Minibinder interface review: 5-hydroxyisourate hydrolase

The binder covers a patch of strands and loops on 5-hydroxyisourate hydrolase from Bacillaceae. The strands present leucines, histidines, a proline and a glutamine, while the loops add arginines, serines, another leucine, a tryptophan and a tyrosine. All structures and outcomes here are predictions of a structural model, plausible but never measured.

Target sequence: MTTLSTHVLDLASGKPAKGIAVSLYKLQDDNERLWIGDTITNEGGRIDQPFFSNETFTPGEYELLFDIEPYFIRESVQTSTPAFLTKVAVRIGLSEAFEHYHVPLLVSPWGYQIYRGS

Starting binder sequence: GPGASPADRRLAARLARRGRAMVRDMVEGIEENPDVDDEKFDEMLVELASALNRAPEFTSREAYNEAMGVAQSLIAELTDVYQEKLAQ

In silico complex, binder last:
């Protein structure tokens, strides 16, 4: 019923970011994270299947984890070792009140912006 | 900022003017078209970011970061407009 999608835009190039590993976790009571799933952004910077498309949704606090360092290395963007931003972790509350969440990421090697669409 | 070369500052100013004009047109498009959805809005942001983000043309990281700050501000303005539309 409820689904979660994203779109990753590479602000350094102004193009959708292909090949970003995206993981979703559900936060538990003791700071533990329950793995929900993994995916990789496609040519358009989107995920082919929204999270929860084939899985039971439960409301709660979640963490989206974007693994951006390997992407910028592949794009030949010079960074420090380790890079300033390695992964972007976004904690969000998902409820049954909405049938869909769209949560895009706008990212460069030194900064990012996250927002909720629909 | 104070660390940017004159050439970098001129480039940033030019991109800011272009970005403001694009955002004005995009805001009008969002307000006039009830069918703008996440996919269309994502595409509008790609168009805006592509027009504003010329990392190879800046001579310093500092100048690039300053230009990115302006781009982020314009993107935030546009996302506010879209979110207000969705709330209607």
């Amino acid at each position: 019923m409820t689904t979660l999608s994203t779109h990753v835009l590479d602000l350094a190039s102004g193009k959708p970011a292909k090949g970003i590993a995206v993981s979703l976790y559900k936060l538990q009571d003791d700071n533990e994270r329950l793995w929900i799933g993994d995916t990789i952004t496609n040519e358009g910077g989107r995920i082919d299947q929204p999270f929860f498309s084939n899985e039971t949704f439960t409301p709660g606090e979640y963490e989206l984890l974007f693994d951006i360092e390997p992407y910028f290395i592949r794009e030949s963007v010079q960074t420090s070792t380790p890079a300033f931003l390695t992964k972007v972790a976004v904690r969000i509350g998902l409820s049954e009140a909405f049938e869909h969440y769209h949560v895009p990421l706008l990212v460069s090697p030194w900064g990012y912006q996250i927002y909720r669409g629909s | 900022g104070p660390g940017a070369s004159p050439a970098d500052r001129r480039l940033a100013a030019r991109l800011a003017r272009r970005g403001r004009a694009m955002v004005r047109d995009m805001v009008e498009g969002i307000e006039e078209n009830p069918d703008v959805d996440d996919e269309k809005f994502d595409e509008m942001l790609v168009e805006l970011a592509s027009a504003l983000n010329r990392a190879p043309e800046f001579t310093s990281r500092e100048a690039y970061n300053e230009a990115m700050g302006v781009a982020q501000s314009l993107i935030a303005e546009l996302t506010d407009v879209y979110q207000e539309k969705l709330a209607q």

The 88-residue binder meets this surface mainly through its second and third helices. Every mutation is in the binder, and each round is compared with the current lead, initially the starting design.

Round 1 changes aspartate 38 to glycine, arginine 61 to isoleucine and isoleucine 75 to lysine, giving a much poorer predicted binder. In the lead, Asp38 hydrogen-bonds to target Ser118, Arg61 lies against target Trp110, and Ile75 meets target Leu106. The variant cannot be placed reliably, and any of the three mutations could be responsible.

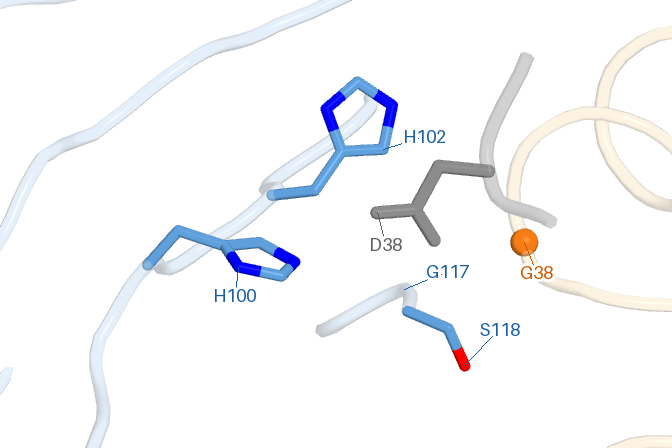
Aspartate 38 to glycine near target His102 and Ser118, with the old side chain gray, the new residue orange and target residues blue. Dashes in these pictures mark polar contacts in a single prediction; the text follows the consensus of the predictions, so the two can differ.

Round 2 changes glutamine 72 to asparagine, and the result is a poorer predicted binder. Gln72, on the third helix, only grazes target Leu11, Tyr112 and Gln113. The variant's placement is uncertain, and such light contacts do not explain the cost of a shorter amide.

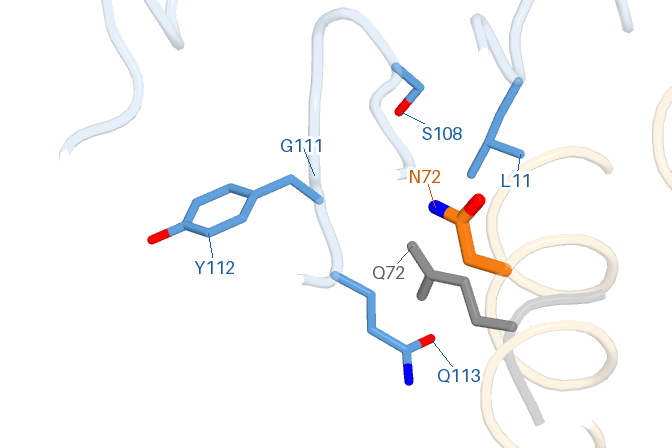
Glutamine 72 to asparagine near target Leu11, Tyr112 and Gln113.

In round 3, glutamate 39 to glutamine and phenylalanine 41 to aspartate make a far poorer predicted binder. On the lead's second helix, Glu39 rests against target Arg46 and Phe41 against target Tyr115. No dependable complex emerges. Replacing an aromatic contact with a charge is a likely cause, though neither mutation is tested alone.

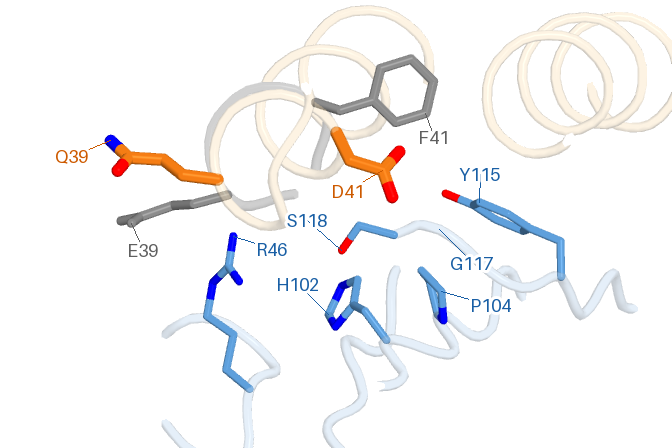
Phenylalanine 41 to aspartate and glutamate 39 to glutamine near target Tyr115 and Arg46.

Round 4, aspartate 38 to glutamate, yields a poorer predicted binder. Aspartate hydrogen-bonds to both the backbone and side chain of target Ser118. Glutamate stays against target His102 but bonds to target His100 instead. Since the charge is unchanged, the shorter reach of aspartate appears to matter.

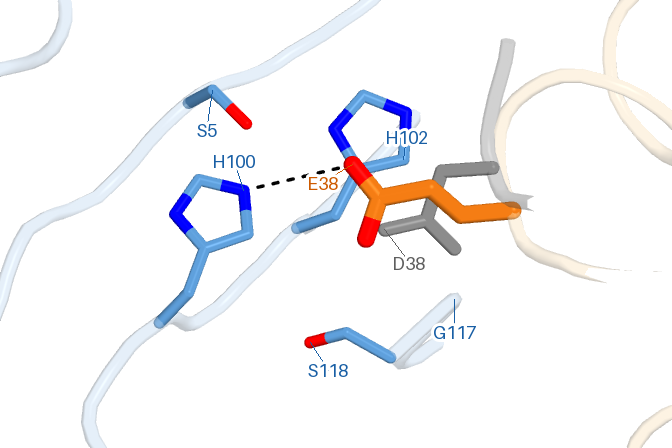
Aspartate 38 to glutamate near target His100, His102 and Ser118.

Round 5 combines arginine 61 to aspartate with asparagine 65 to arginine. This is a better predicted binder and becomes the current lead. Position 61 gives up target Trp110, while Arg65, a helical turn along, lies against the ring that asparagine only brushed. Binder Tyr64 gains a hydrogen bond to the backbone of target Ala12, and binder Gln72 and Gln83 settle against target Leu11 and Tyr115, respectively. Arginine's flat charged group suits an aromatic neighbor and may be better placed at 65, but the two mutations share the credit.

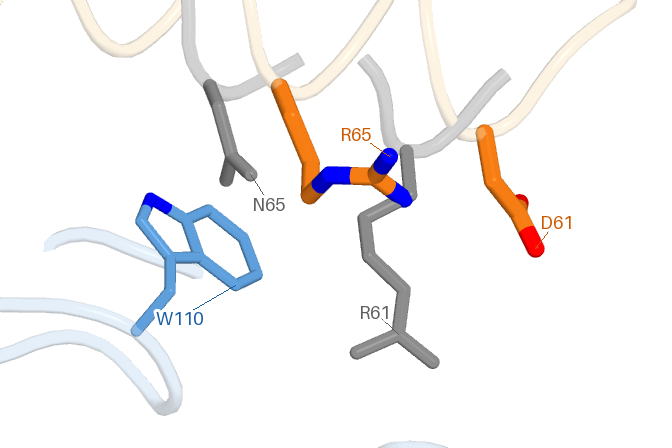
Asparagine 65 to arginine and arginine 61 to aspartate near target Trp110.

Round 6 changes isoleucine 75 to phenylalanine, producing a better predicted binder that is carried forward. In the current lead, Ile75 only skims target Leu11, Leu106 and Gln113. Phenylalanine reaches from the third helix to press against both leucines. Filling this hydrophobic space apparently outweighs the loss of binder Gln72's packing with target Leu11 and binder Asn53's hydrogen bond to target Ala12.

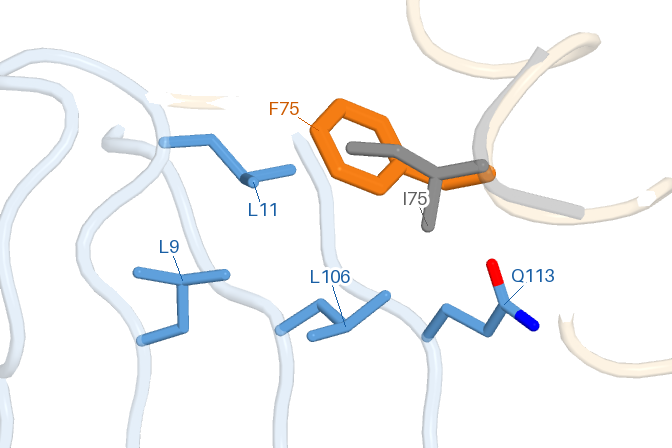
Isoleucine 75 to phenylalanine near target Leu9, Leu11, Leu106 and Gln113.

Round 7 introduces serine 50 to arginine, phenylalanine 75 to lysine and threonine 79 to arginine. The variant is a much poorer predicted binder, with no trustworthy placement. It removes the ring lying on target Leu11 and Leu106, along with the threonine that bonds to target Gln113 and contacts target Tyr115. Long charged side chains probably suit this largely nonpolar area badly.

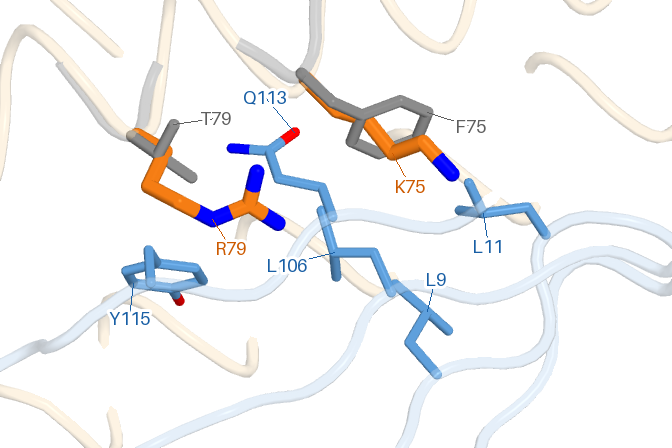
Phenylalanine 75 to lysine and threonine 79 to arginine, overlaid on the lead's pose near target Leu11, Leu106 and Tyr115.

With serine 50 to tyrosine, asparagine 53 to serine and glutamine 83 to tyrosine, round 8 gives a poorer predicted binder. Position 50 still hardly reaches target Gly14, and loop position 53 keeps its hydrogen bond to the backbone of target Ser13. Tyr83, however, loses glutamine's contact with target Tyr115 and its bond to the backbone of target Arg116, making it the likeliest cause.

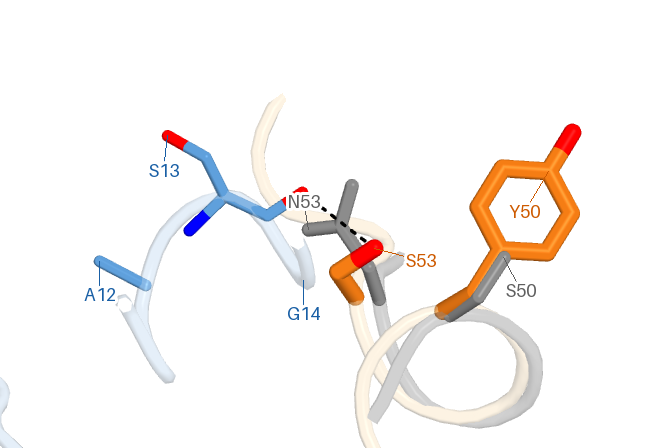
Asparagine 53 to serine and serine 50 to tyrosine near target Ala12, Ser13 and Gly14.

Round 9 changes valine 46 to isoleucine, asparagine 53 to serine and threonine 79 to isoleucine. A better predicted binder results, and it takes over as the current lead. Ile46 keeps target Pro16 and also reaches target His7. Ser53 hydrogen-bonds to the backbone of target Ala12 as well as Ser13. Ile79 stays on target Tyr115 but gives up the bond to target Gln113, which binder Gln72 now leans against. Both added nonpolar surface and a better anchored loop may contribute.

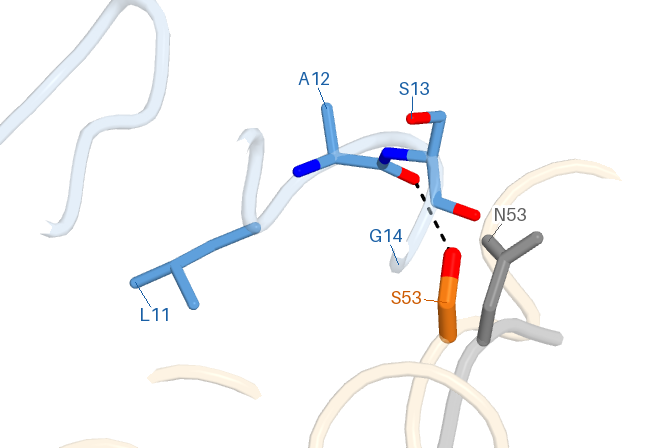
Asparagine 53 to serine near target Ala12 and Ser13.

Round 10, isoleucine 79 to valine, gives a comparable predicted binder, and the lead keeps isoleucine. Both branched side chains rest on target Tyr115, which seems sufficient even though binder Gln72 loses its packing with target Gln113.

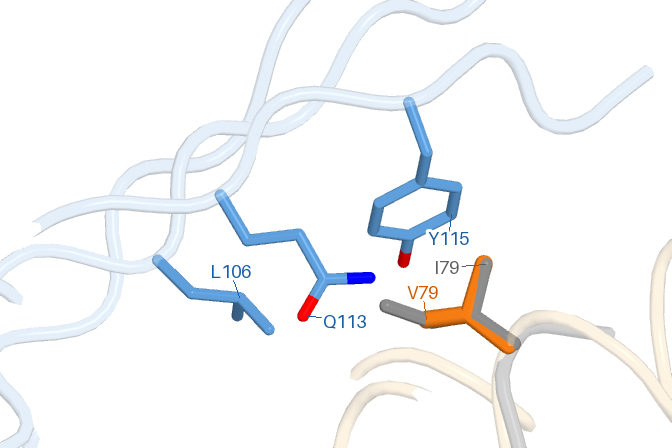
Isoleucine 79 to valine near target Leu106, Gln113 and Tyr115.

In round 11, serine 50 to alanine and serine 73 to alanine leave predicted binding essentially unchanged, and neither is kept. Position 50 only brushes target Gly14 either way, and position 73 has no lasting contact, so both hydroxyls appear dispensable.

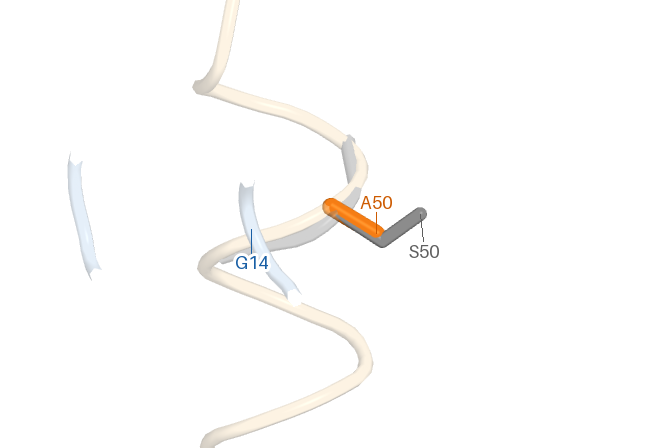
Serine 50 to alanine near target Gly14.

Round 12 brings aspartate 38 to tyrosine, aspartate 42 to glutamine and methionine 68 to phenylalanine. Together they make a far poorer predicted binder. Tyr38 bonds to target His7 and His102 instead of Ser118. Gln42 loses aspartate's salt bridge to target Arg46 and its bond to target His102. Phe68 extends beyond target Leu11 to Ser108 and Trp110, but binder Ile46 and Ala49 lose packing. The bulkier residues may displace the second helix despite their new contacts.

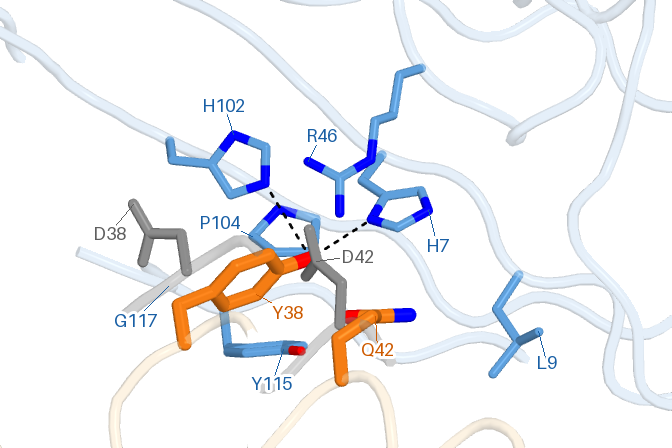
Aspartate 38 to tyrosine and aspartate 42 to glutamine near target His7, Arg46 and His102.

Round 13 changes aspartate 38 to glycine, phenylalanine 41 to leucine and isoleucine 79 to methionine, for a much poorer predicted binder. Leu41 and Met79 both retain target Tyr115, and methionine adds target Leu106 and Gln113. Gly38 loses target His102 and Ser118, and may also loosen the helix. That missing anchor is a plausible cause, though it is not isolated here.

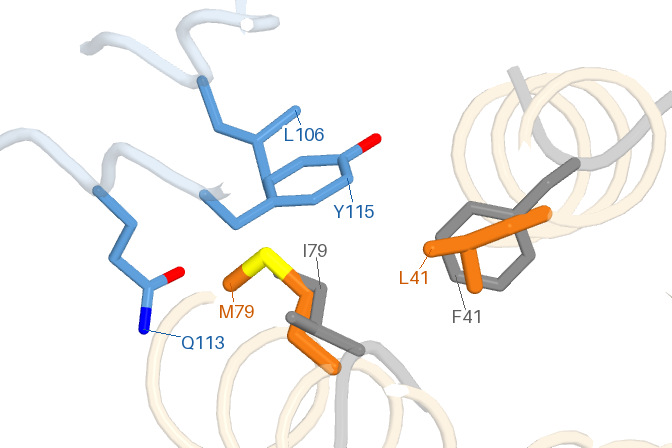
Isoleucine 79 to methionine and phenylalanine 41 to leucine near target Leu106, Gln113 and Tyr115.

Round 14 combines isoleucine 46 to tryptophan, alanine 49 to glutamine and isoleucine 79 to valine. This far poorer predicted binder has no well-defined position on the target. In the lead, Ile46 fits against target His7 and Pro16, and Ala49 against target Leu9 and Gly14. Because Val79 alone is tolerated, crowding at 46, 49 or both is the likely problem.

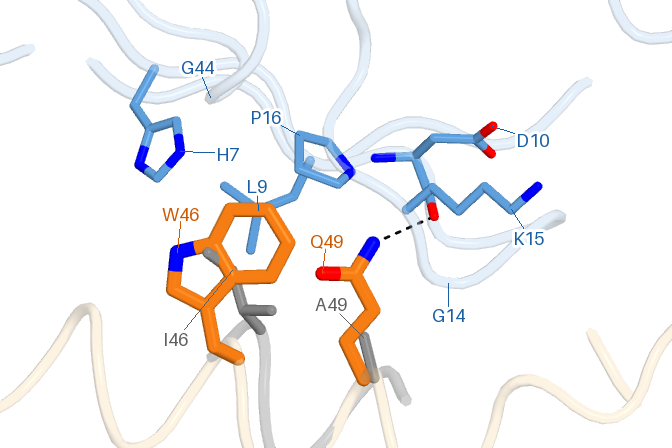
Isoleucine 46 to tryptophan and alanine 49 to glutamine near target His7, Leu9, Gly14 and Pro16.

Round 15, valine 36 to threonine, produces about as good a predicted binder, and the lead stands. Neither side chain at this loop position holds a contact with the target, which probably explains the indifference.

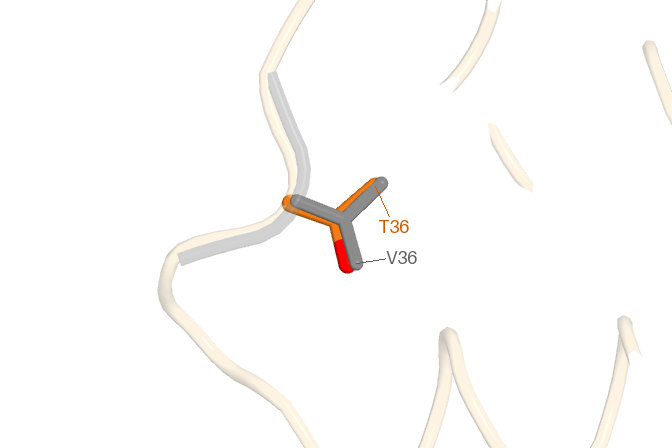
Valine 36 to threonine, with no target residue close enough to draw.

In round 16, isoleucine 46 to aspartate, serine 50 to alanine and serine 53 to aspartate yield a much poorer predicted binder. Asp46 hydrogen-bonds to target His7 but loses the packing against that residue and target Pro16. Asp53 still touches target Ser13 but forfeits the backbone bonds there and at target Ala12. Ala50 appears harmless in round 11, so the carboxylates, which are costly to remove from water, are the probable cause.

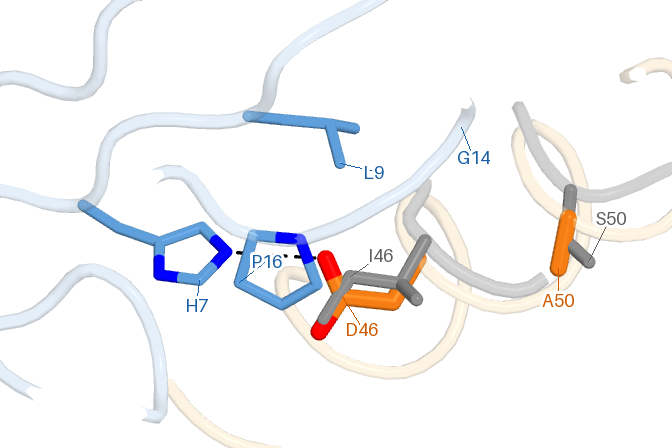
Isoleucine 46 to aspartate and serine 50 to alanine near target His7, Gly14 and Pro16.

Round 17 changes aspartate 42 to asparagine, alanine 49 to serine and alanine 76 to tyrosine. The outcome is a far poorer predicted binder. Asn42 bonds to target His7 but loses target Arg46 and His102. Ser49 trades contact with target Leu9 for a bond to the backbone of target Gly14, and Tyr76 leans on target Gln113, which alanine scarcely reached. As in round 12, the lost salt bridge is a reasonable but unproven explanation.

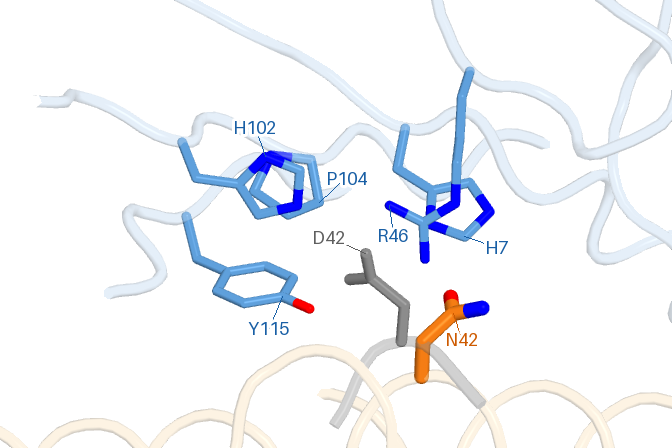
Aspartate 42 to asparagine near target His7, Arg46 and His102.

The best design is the lead from round 9, a far better predicted binder than the start, with a confidently modelled interface. It differs by carrying Ile46, Ser53, Asp61, Arg65, Phe75 and Ile79.

Final binder sequence: GPGASPADRRLAARLARRGRAMVRDMVEGIEENPDVDDEKFDEMLIELASALSRAPEFTSDEAYREAMGVAQSLFAELIDVYQEKLAQ

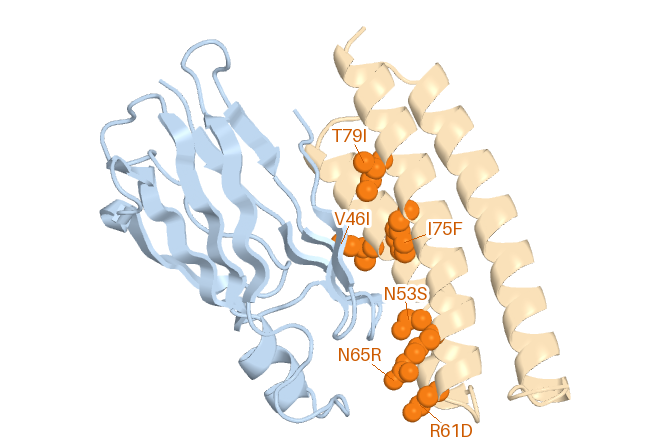
The final complex, with the target pale blue, the binder pale orange and side chains that differ from the start as orange spheres.

On the binder's second helix, the predictions favor two short acids: Asp38 for target Ser118, and Asp42 for target Arg46 and His102. Nonpolar residues of matched size accompany them, with Phe41 and Leu45 on target Tyr115, Ile46 on target His7 and Pro16, and small Ala49 on target Leu9 and Gly14. In the following loop, a small neutral hydrogen-bonding residue, Ser53, suits the target backbone. Apart from Asp38, these preferences rest on combined mutations or contacts alone.

On the third helix, the predictions favor aromatic Phe75 against target Leu11 and Leu106, isoleucine or valine at 79, and glutamine at 72 and 83. Binder Met68 covers target Leu11, and binder Tyr64 covers target Trp110, where binder Arg65 is no longer a main contact in the final complex. Binder positions 36, 50 and 73 tolerate the small substitutions tried. The changes to avoid are charges at 41, 46, 75 or 79, much greater bulk at 46 or 49, and replacement of Asp38 or Asp42, even when the substitute makes new contacts.